# Editing an antibody Fv against a tetratricopeptide repeat protein

The target is a tetratricopeptide repeat protein from a Saprospiraceae bacterium.

Target sequence: MDRVALLTSYLEETPDDPFLHFALAQEYANQQKTEEAIKKYEYLLREHPDYVGTYYHAGQAYEQLDNAERAMEIYNLGINVALRLQDKHSASELEGVKMLLEEKL

Starting Fv, numbered sequentially along each chain: VH: QVQLQQSGAELVRPGTSVKVSCKASGYTFKYILMQWIKQRPGQGLEWIGVIVPDLDETDYNANFKGKATLTADKSSSIVYMQLSSLTSDDSAVYFCARKLLLTMDGLDYWGQGTTLTVSS VL: DVVMTQTPLSLPVSLGDQASISCSSSQSLDGADGNSYLHWYLQKPGQSPKLLIYKASNRASGVPDRFSGSGSGTYFTLKISRVEAEDLGVYFCSQSLPVRTTFGGGTKLEIK

A model of the two together, with the target as the first chain:
Amino acid sequence: MDRVALLTSYLEETPDDPFLHFALAQEYANQQKTEEAIKKYEYLLREHPDYVGTYYHAGQAYEQLDNAERAMEIYNLGINVALRLQDKHSASELEGVKMLLEEKL
Amino acid sequence: QVQLQQSGAELVRPGTSVKVSCKASGYTFKYILMQWIKQRPGQGLEWIGVIVPDLDETDYNANFKGKATLTADKSSSIVYMQLSSLTSDDSAVYFCARKLLLTMDGLDYWGQGTTLTVSS
Amino acid sequence: DVVMTQTPLSLPVSLGDQASISCSSSQSLDGADGNSYLHWYLQKPGQSPKLLIYKASNRASGVPDRFSGSGSGTYFTLKISRVEAEDLGVYFCSQSLPVRTTFGGGTKLEIK
């Protein structure tokens, strides 16, 4: 039994559900299928830009692929979204990982 | 108010079968991984298997393949476990427990347990 | 399957003592999301197990703050800062990284 298959079956009923796409992205990442995870994160960034959870994880996935430029763009986008939605916790979390990435460059 | 209500205690003879139920209330069956767990007296917890009621998908511990069969009735929010070819080793308390597919936060709700006694 | 190993099997204490229980896994329980998919349960005599700690360190609703969990990767610890009579029972760890669930062997917390 594979969690990707279960989530994909549910997605057939509600193909636009950001929660299902996010859970699927997270499971791809857990299976070390980073590029499949990124495809789902990019869908979420495009179709559900206010789904704040995407930005941290998408940025981390791009760092894992050594794409610091895209990771930085995503963290900055996420900070702007989190502040607009008055989500101080998410904004603080994203600022933290942005700072850590800046220290590596 | 999430609740898992199991069927009552069973006293059965060796070589027969038994069917235990677990009724879910207070939420929908959607995104549920319903687990079944065995506990012999004074012993630890042994995972039997899992059913996804919405999708009718199952997976089993190898030790329970051929022993346990999991089914679900989605319309009534009940899952079932059938145990076959009963022996005294099957005497135990059996629990159903819920795991959420979307968070995987462990087993957040447990049924009260069903005591099975297999005696000659 | 992921094998979970729990120590000690029995932990005799006096009320008011600190207690510490360990759990290890045959493979990492860390997810890419930064969570560790390790959970702790308490089973009091005659009752069903109840979730105490989920994802290594998060207390379930209604769990007193004298319970704390820590660890990552393959090694995890549950601590009780001051044991009370209501804390006695059997503690189990489990993992939920794959859909299949596995449990540690249990630790009985009992009075000396």

Every structure and outcome here reflects a model's prediction of the interface, not a laboratory measurement.

## Round 1: VH Y31S and VL A32I

What happens when CDR-H1 loses a ring and CDR-L1 gains a branched side chain?

The edits are predicted to be severely damaging. Originally, VH Tyr31 rests against target Tyr10 and Leu20, while VL Ala32 touches target Ala29 and hydrogen-bonds through its backbone to target Asn30. The variant cannot be placed reliably, so neither edit can be singled out.

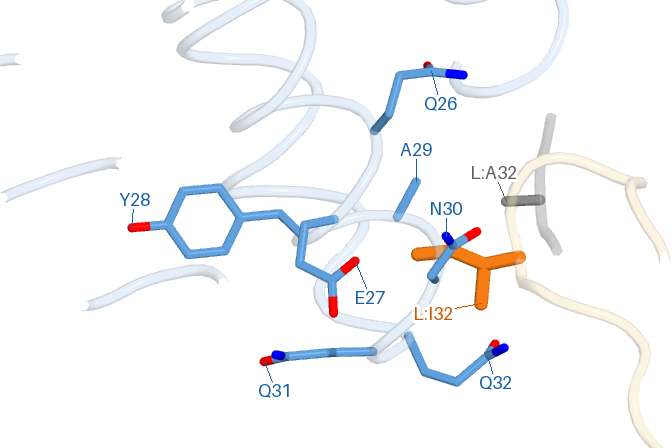
VL A32I overlaid on the earlier pose, with the old side chain gray, the new one orange and target residues, including Ala29 and Asn30, blue. Here and below, any dashes link polar atoms that lie close in one sampled model; the discussion ignores those that don't recur across predictions.

## Round 2: VH L33N and VH L101I

Can leucines in CDR-H1 and CDR-H3 become asparagine and isoleucine?

By the model, this variant is far less likely to bind. VH Leu33 only grazes target Leu6, but VH Leu101 nestles among target Arg3, Leu6, Leu7 and Tyr10. Isoleucine branches nearer the backbone and may fit that helix poorly, though no dependable pose emerges to confirm this.

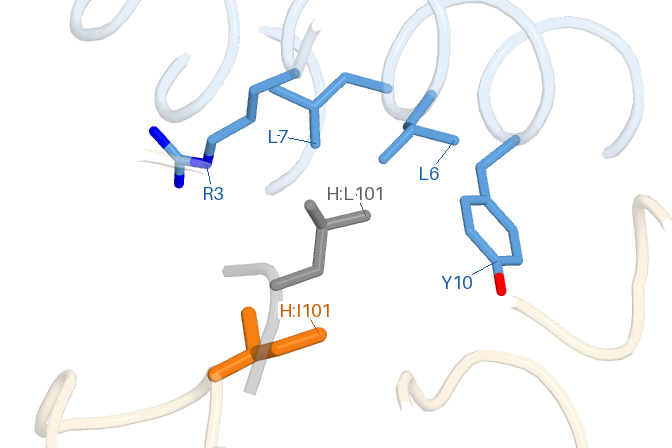
VH L101I overlaid on the earlier pose, beside target Arg3, Leu6, Leu7 and Tyr10.

## Round 3: VH T58F and VH L102F

How do phenylalanines fare in CDR-H2 and CDR-H3?

They bring a large predicted loss, and the starting design remains the incumbent. VH Thr58 hardly reaches target Met1, and VH Leu102 hydrogen-bonds through its backbone to target Arg3. The rings may be too bulky, but the variant's placement is too uncertain to tell.

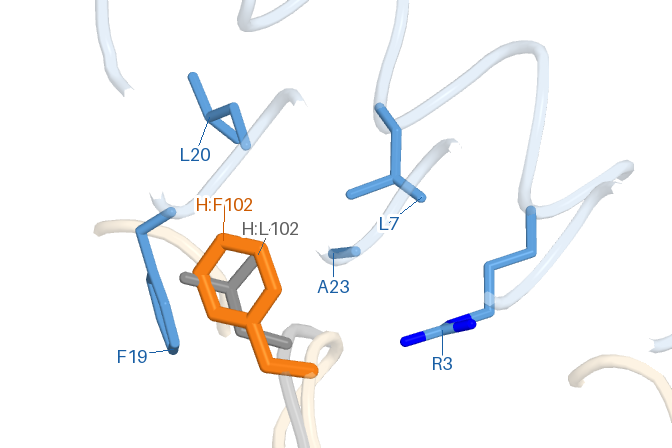
VH L102F near target Arg3, Leu7, Phe19, Leu20 and Ala23.

## Round 4: VH D54W and VL P98T

What follows from tryptophan in CDR-H2 and threonine in CDR-L3?

The pair is predicted to strengthen binding and is carried forward. VH Asp54 touches and hydrogen-bonds to target Tyr10. Tryptophan still lies against that ring but bonds to target Glu13, a plausible benefit of replacing an acid with a hydrogen-bond donor near glutamate. The backbone bond to target Tyr10 also passes from VH Tyr31 to VH Lys30. Neither residue at VL 98 makes lasting contact, although an indirect contribution is possible.

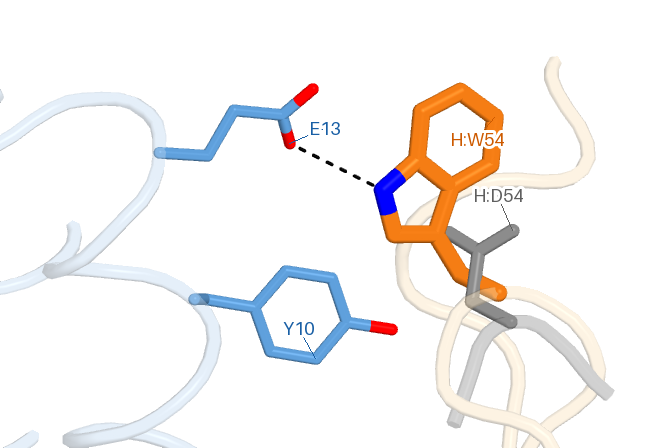
VH D54W with target Tyr10 and Glu13.

## Round 5: VH L55N and VH D59N

Do two asparagines suit CDR-H2?

Together they are predicted to be deleterious. VH Leu55 covers target Leu6, Ser9 and Tyr10, whereas asparagine merely brushes the first two. VH Asn59 stays against target Met1 but lacks aspartate's hydrogen bond to its backbone. Both the lost hydrophobic cover and the lost bond could matter.

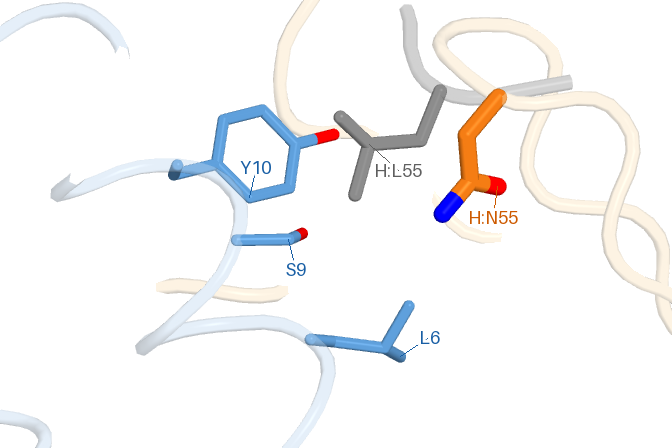
VH L55N with target Leu6, Ser9 and Tyr10.

## Round 6: VH M104L and VL D33E

What do conservative edits in CDR-H3 and CDR-L1 do?

They yield a predicted gain, making this the new incumbent. VH Leu104 sits against target Arg3, as methionine does. VL Asp33 scarcely reaches the target, while glutamate, one carbon longer, hydrogen-bonds to target His57 and also meets target Gln60. That reach may outweigh the hydrogen bonds lost elsewhere to target Met1 and Arg3.

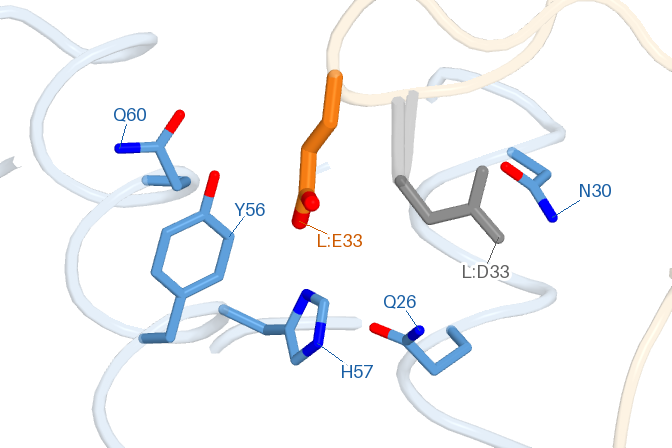
VL D33E with target Gln26, Asn30, His57 and Gln60.

## Round 7: VH L104D and VL A32M

How does the design respond to an acid in CDR-H3 and methionine in CDR-L1?

The predicted effect is neutral, so the incumbent stays. VH Asp104 replaces leucine's packing with a salt bridge to target Arg3, and VL Met32 extends alanine's contacts to target Gln26 and His57. However, VH Lys99 now lies near target Arg3. Repulsion between them, or the cost of stripping water from aspartate, may offset the additions.

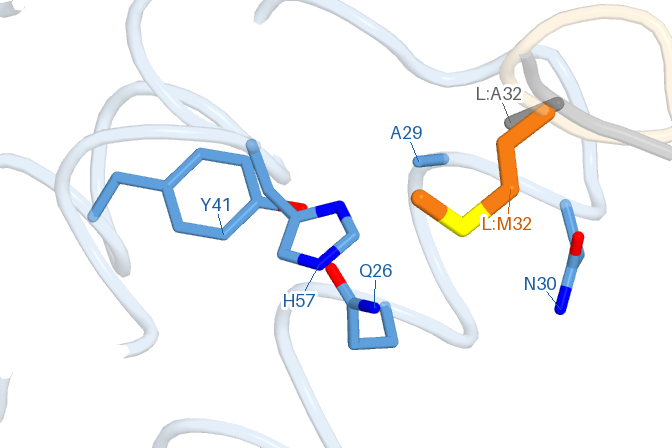
VL A32M with target Gln26, Ala29, Asn30 and His57.

## Round 8: VH W54M and VH L101F

What if CDR-H2 gives up an aromatic side chain and CDR-H3 acquires one?

Binding is predicted to weaken sharply. VH Met54 still touches target Tyr10 but lacks tryptophan's bond to target Glu13. VH Phe101 retains leucine's contacts except for target Arg3. VH Lys30 also loses its packing against target Tyr10 and a salt bridge to target Glu13, suggesting a looser hold at both ends of this helix.

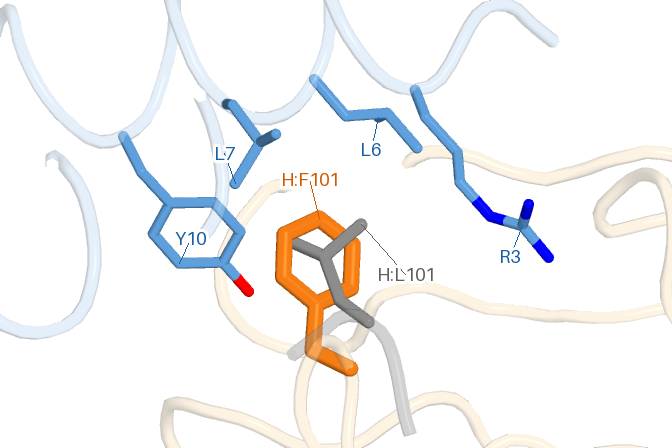
VH L101F with target Arg3, Leu6, Leu7 and Tyr10.

## Round 9: VH L55W and VL L97K

Do a second CDR-H2 tryptophan and a CDR-L3 lysine make a difference?

They are predicted to be tolerated, without benefit, and are not kept. Compared with leucine, VH Trp55 exchanges target Leu6 for Glu13 while still covering target Ser9 and Tyr10, perhaps an even trade. VL Leu97 has no persistent contact, and lysine only skims target Asn30.

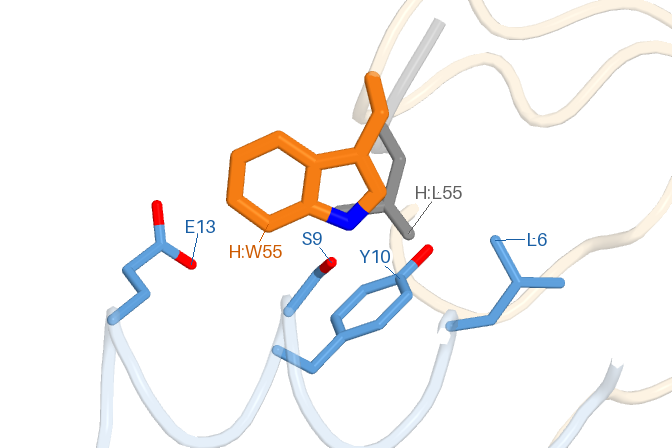
VH L55W with target Leu6, Ser9, Tyr10 and Glu13.

## Round 10: VH L102V and VL Y37F

What comes of trimming side chains in CDR-H3 and CDR-L1?

This design is more likely to bind, by the model, and becomes the incumbent. VH Leu102 only brushes a hydrophobic patch where valine settles against target Phe19 and Ala23. VH Tyr31 now reaches target Phe19 too. VL Phe37 stays against target Asn30 without tyrosine's hydrogen bond. Closer nonpolar packing may more than repay that loss.

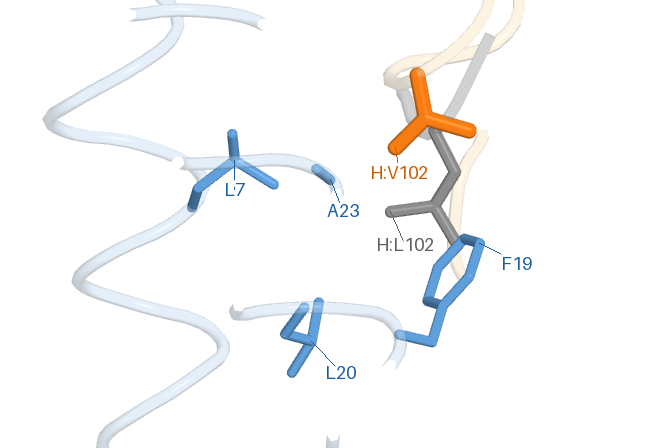
VH L102V with target Leu7, Phe19, Leu20 and Ala23.

## Round 11: VL E33T and VL F37Y

How does CDR-L1 fare with a threonine and its original tyrosine?

A large predicted loss results. VL Thr33 touches target Gln26, giving up glutamate's contacts with target His57 and Gln60. VL Tyr37 regains its bond to target Asn30, but VL backbone bonds to target Gln32 and Arg3 disappear. Since earlier incumbents carry this tyrosine, threonine's short reach is a plausible contributor.

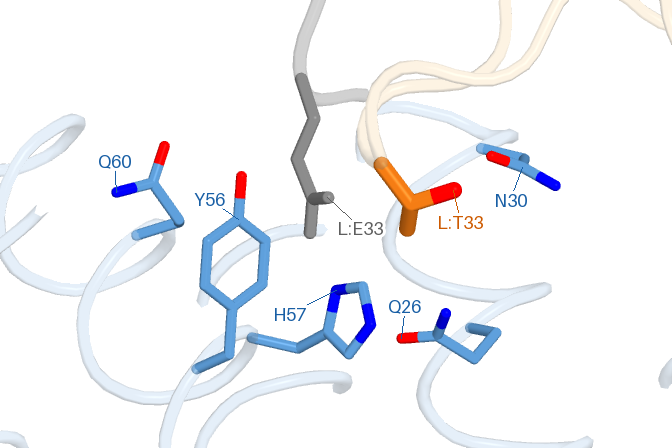
VL E33T with target Gln26, Asn30, His57 and Gln60.

## Round 12: VL D30L and VL V99A

What is the effect of leucine in CDR-L1 and alanine in CDR-L3?

The combination is predicted to weaken binding. Either residue at VL 30 only grazes target Asn30 and Gln32. VL Val99 touches target Met1 and Arg3, but alanine keeps only the former. Reduced packing around target Arg3 may explain the result, despite new VH contacts with target Met1.

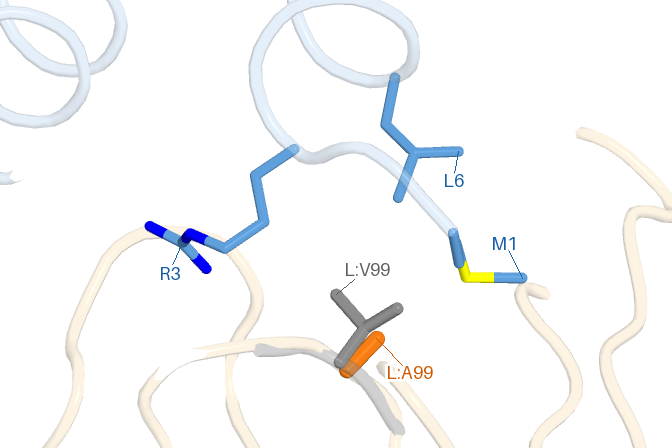
VL V99A with target Met1, Arg3 and Leu6.

## Round 13: VH K30S and VH L104V

Do shorter side chains suit CDR-H1 and CDR-H3?

These are predicted to be strongly deleterious. VH Lys30 engages target Tyr10 and forms a salt bridge with target Glu13, while VH Leu104 rests against target Arg3. The variant adopts a different pose, with VH Ser30 just reaching target Arg3 and VH Val104 making no stable contact. The longer side chains may help hold the incumbent's orientation.

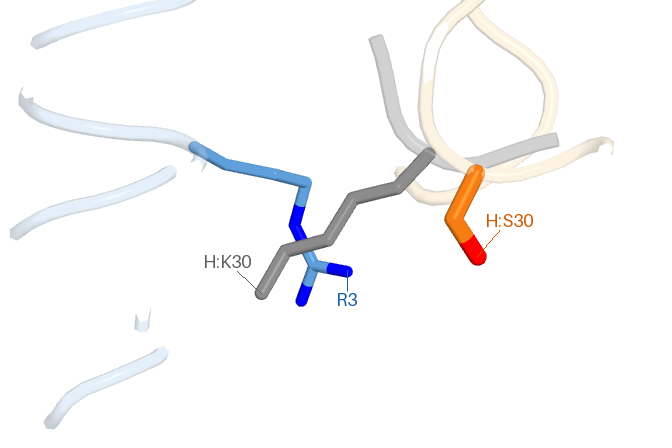
VH K30S near target Arg3, with the old binder overlaid on the new pose.

## Round 14: VL E33N and VL F37Y

What if asparagine accompanies the restored CDR-L1 tyrosine?

The model finds binding much less likely. VL Asn33 preserves glutamate's hydrogen bond to target His57 but misses target Gln60, and VL Tyr37 bonds to target Asn30. The pose shifts, and VL backbone bonds to target Gln32 and Arg3 are lost. Keeping the histidine bond seems insufficient, although tyrosine could share the blame here and in round 11.

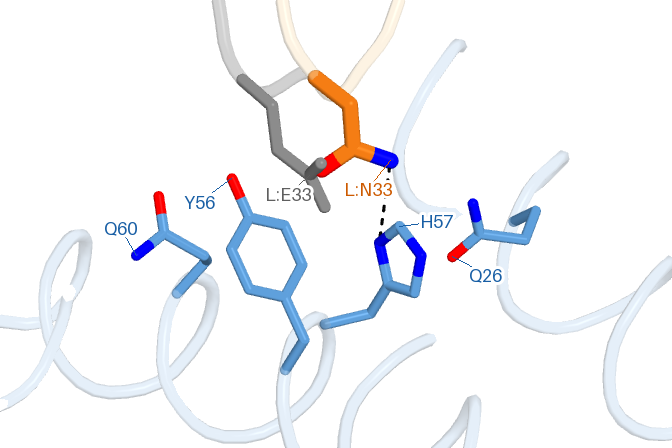
VL E33N with target Gln26, Tyr56, His57 and Gln60.

## Round 15: VH L33P and VL F37N

How do proline in CDR-H1 and asparagine in CDR-L1 affect the design?

They are predicted to be highly damaging, and the incumbent stands. VH Leu33 lightly touches target Leu6, and VL Phe37 lies against target Asn30. Proline may distort its loop and asparagine removes an aromatic surface, but without a credible pose the contacts cannot settle the cause.

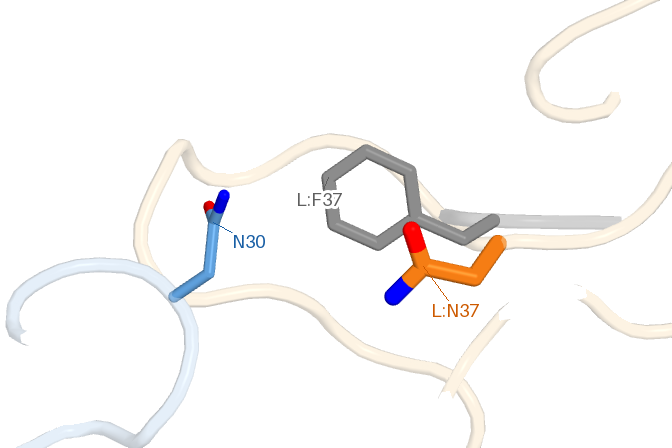
VL F37N overlaid on the earlier pose, beside target Asn30.

## The resulting design

The overall best design comes from round 10: VH: QVQLQQSGAELVRPGTSVKVSCKASGYTFKYILMQWIKQRPGQGLEWIGVIVPWLDETDYNANFKGKATLTADKSSSIVYMQLSSLTSDDSAVYFCARKLLVTLDGLDYWGQGTTLTVSS VL: DVVMTQTPLSLPVSLGDQASISCSSSQSLDGAEGNSFLHWYLQKPGQSPKLLIYKASNRASGVPDRFSGSGSGTYFTLKISRVEAEDLGVYFCSQSLTVRTTFGGGTKLEIK

It carries VH D54W, L102V and M104L with VL D33E, Y37F and P98T. Its interface is confidently modelled, and it is predicted to be far more likely to bind than the starting design.

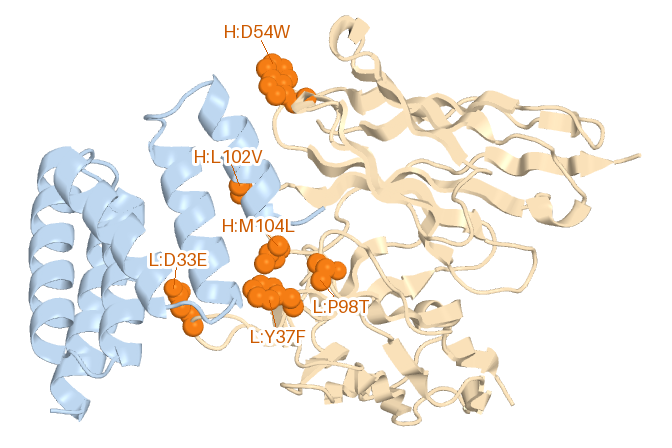
The final complex, with the target pale blue, the binder pale orange and side chains that differ from the start as orange spheres.

## What this target wants from a binder

Because the edits come in pairs, preferences at single positions are inferences. The predictions favor broad cover of the target's first helix, especially Tyr10, by VH Tyr31, Val52, Trp54 and Leu101, with a sizeable hydrophobic residue at VH 55. Target Glu13 suits a positive charge at VH 30 and a hydrogen-bond donor at VH 54. Target Arg3 is held by VH Leu101, VH Leu104, VL Val99 and the CDR-L3 backbone, though aspartate at VH 104 is tolerated alongside VL A32M.

Beyond that helix, the model favors a compact valine at VH 102 against target Phe19 and Ala23, phenylalanine at VL 37 against target Asn30, and glutamate at VL 33 to reach target His57 and Gln60.

The predictions argue against shrinking VH Lys30, VH Tyr31, VL Glu33 or VL Val99, replacing VH Leu33 or Leu101, placing phenylalanine at VH 102, and putting asparagine at VH 55 or VL 37. An added hydrogen bond or salt bridge does not guarantee a predicted gain, so each is best weighed against the contacts that change around it.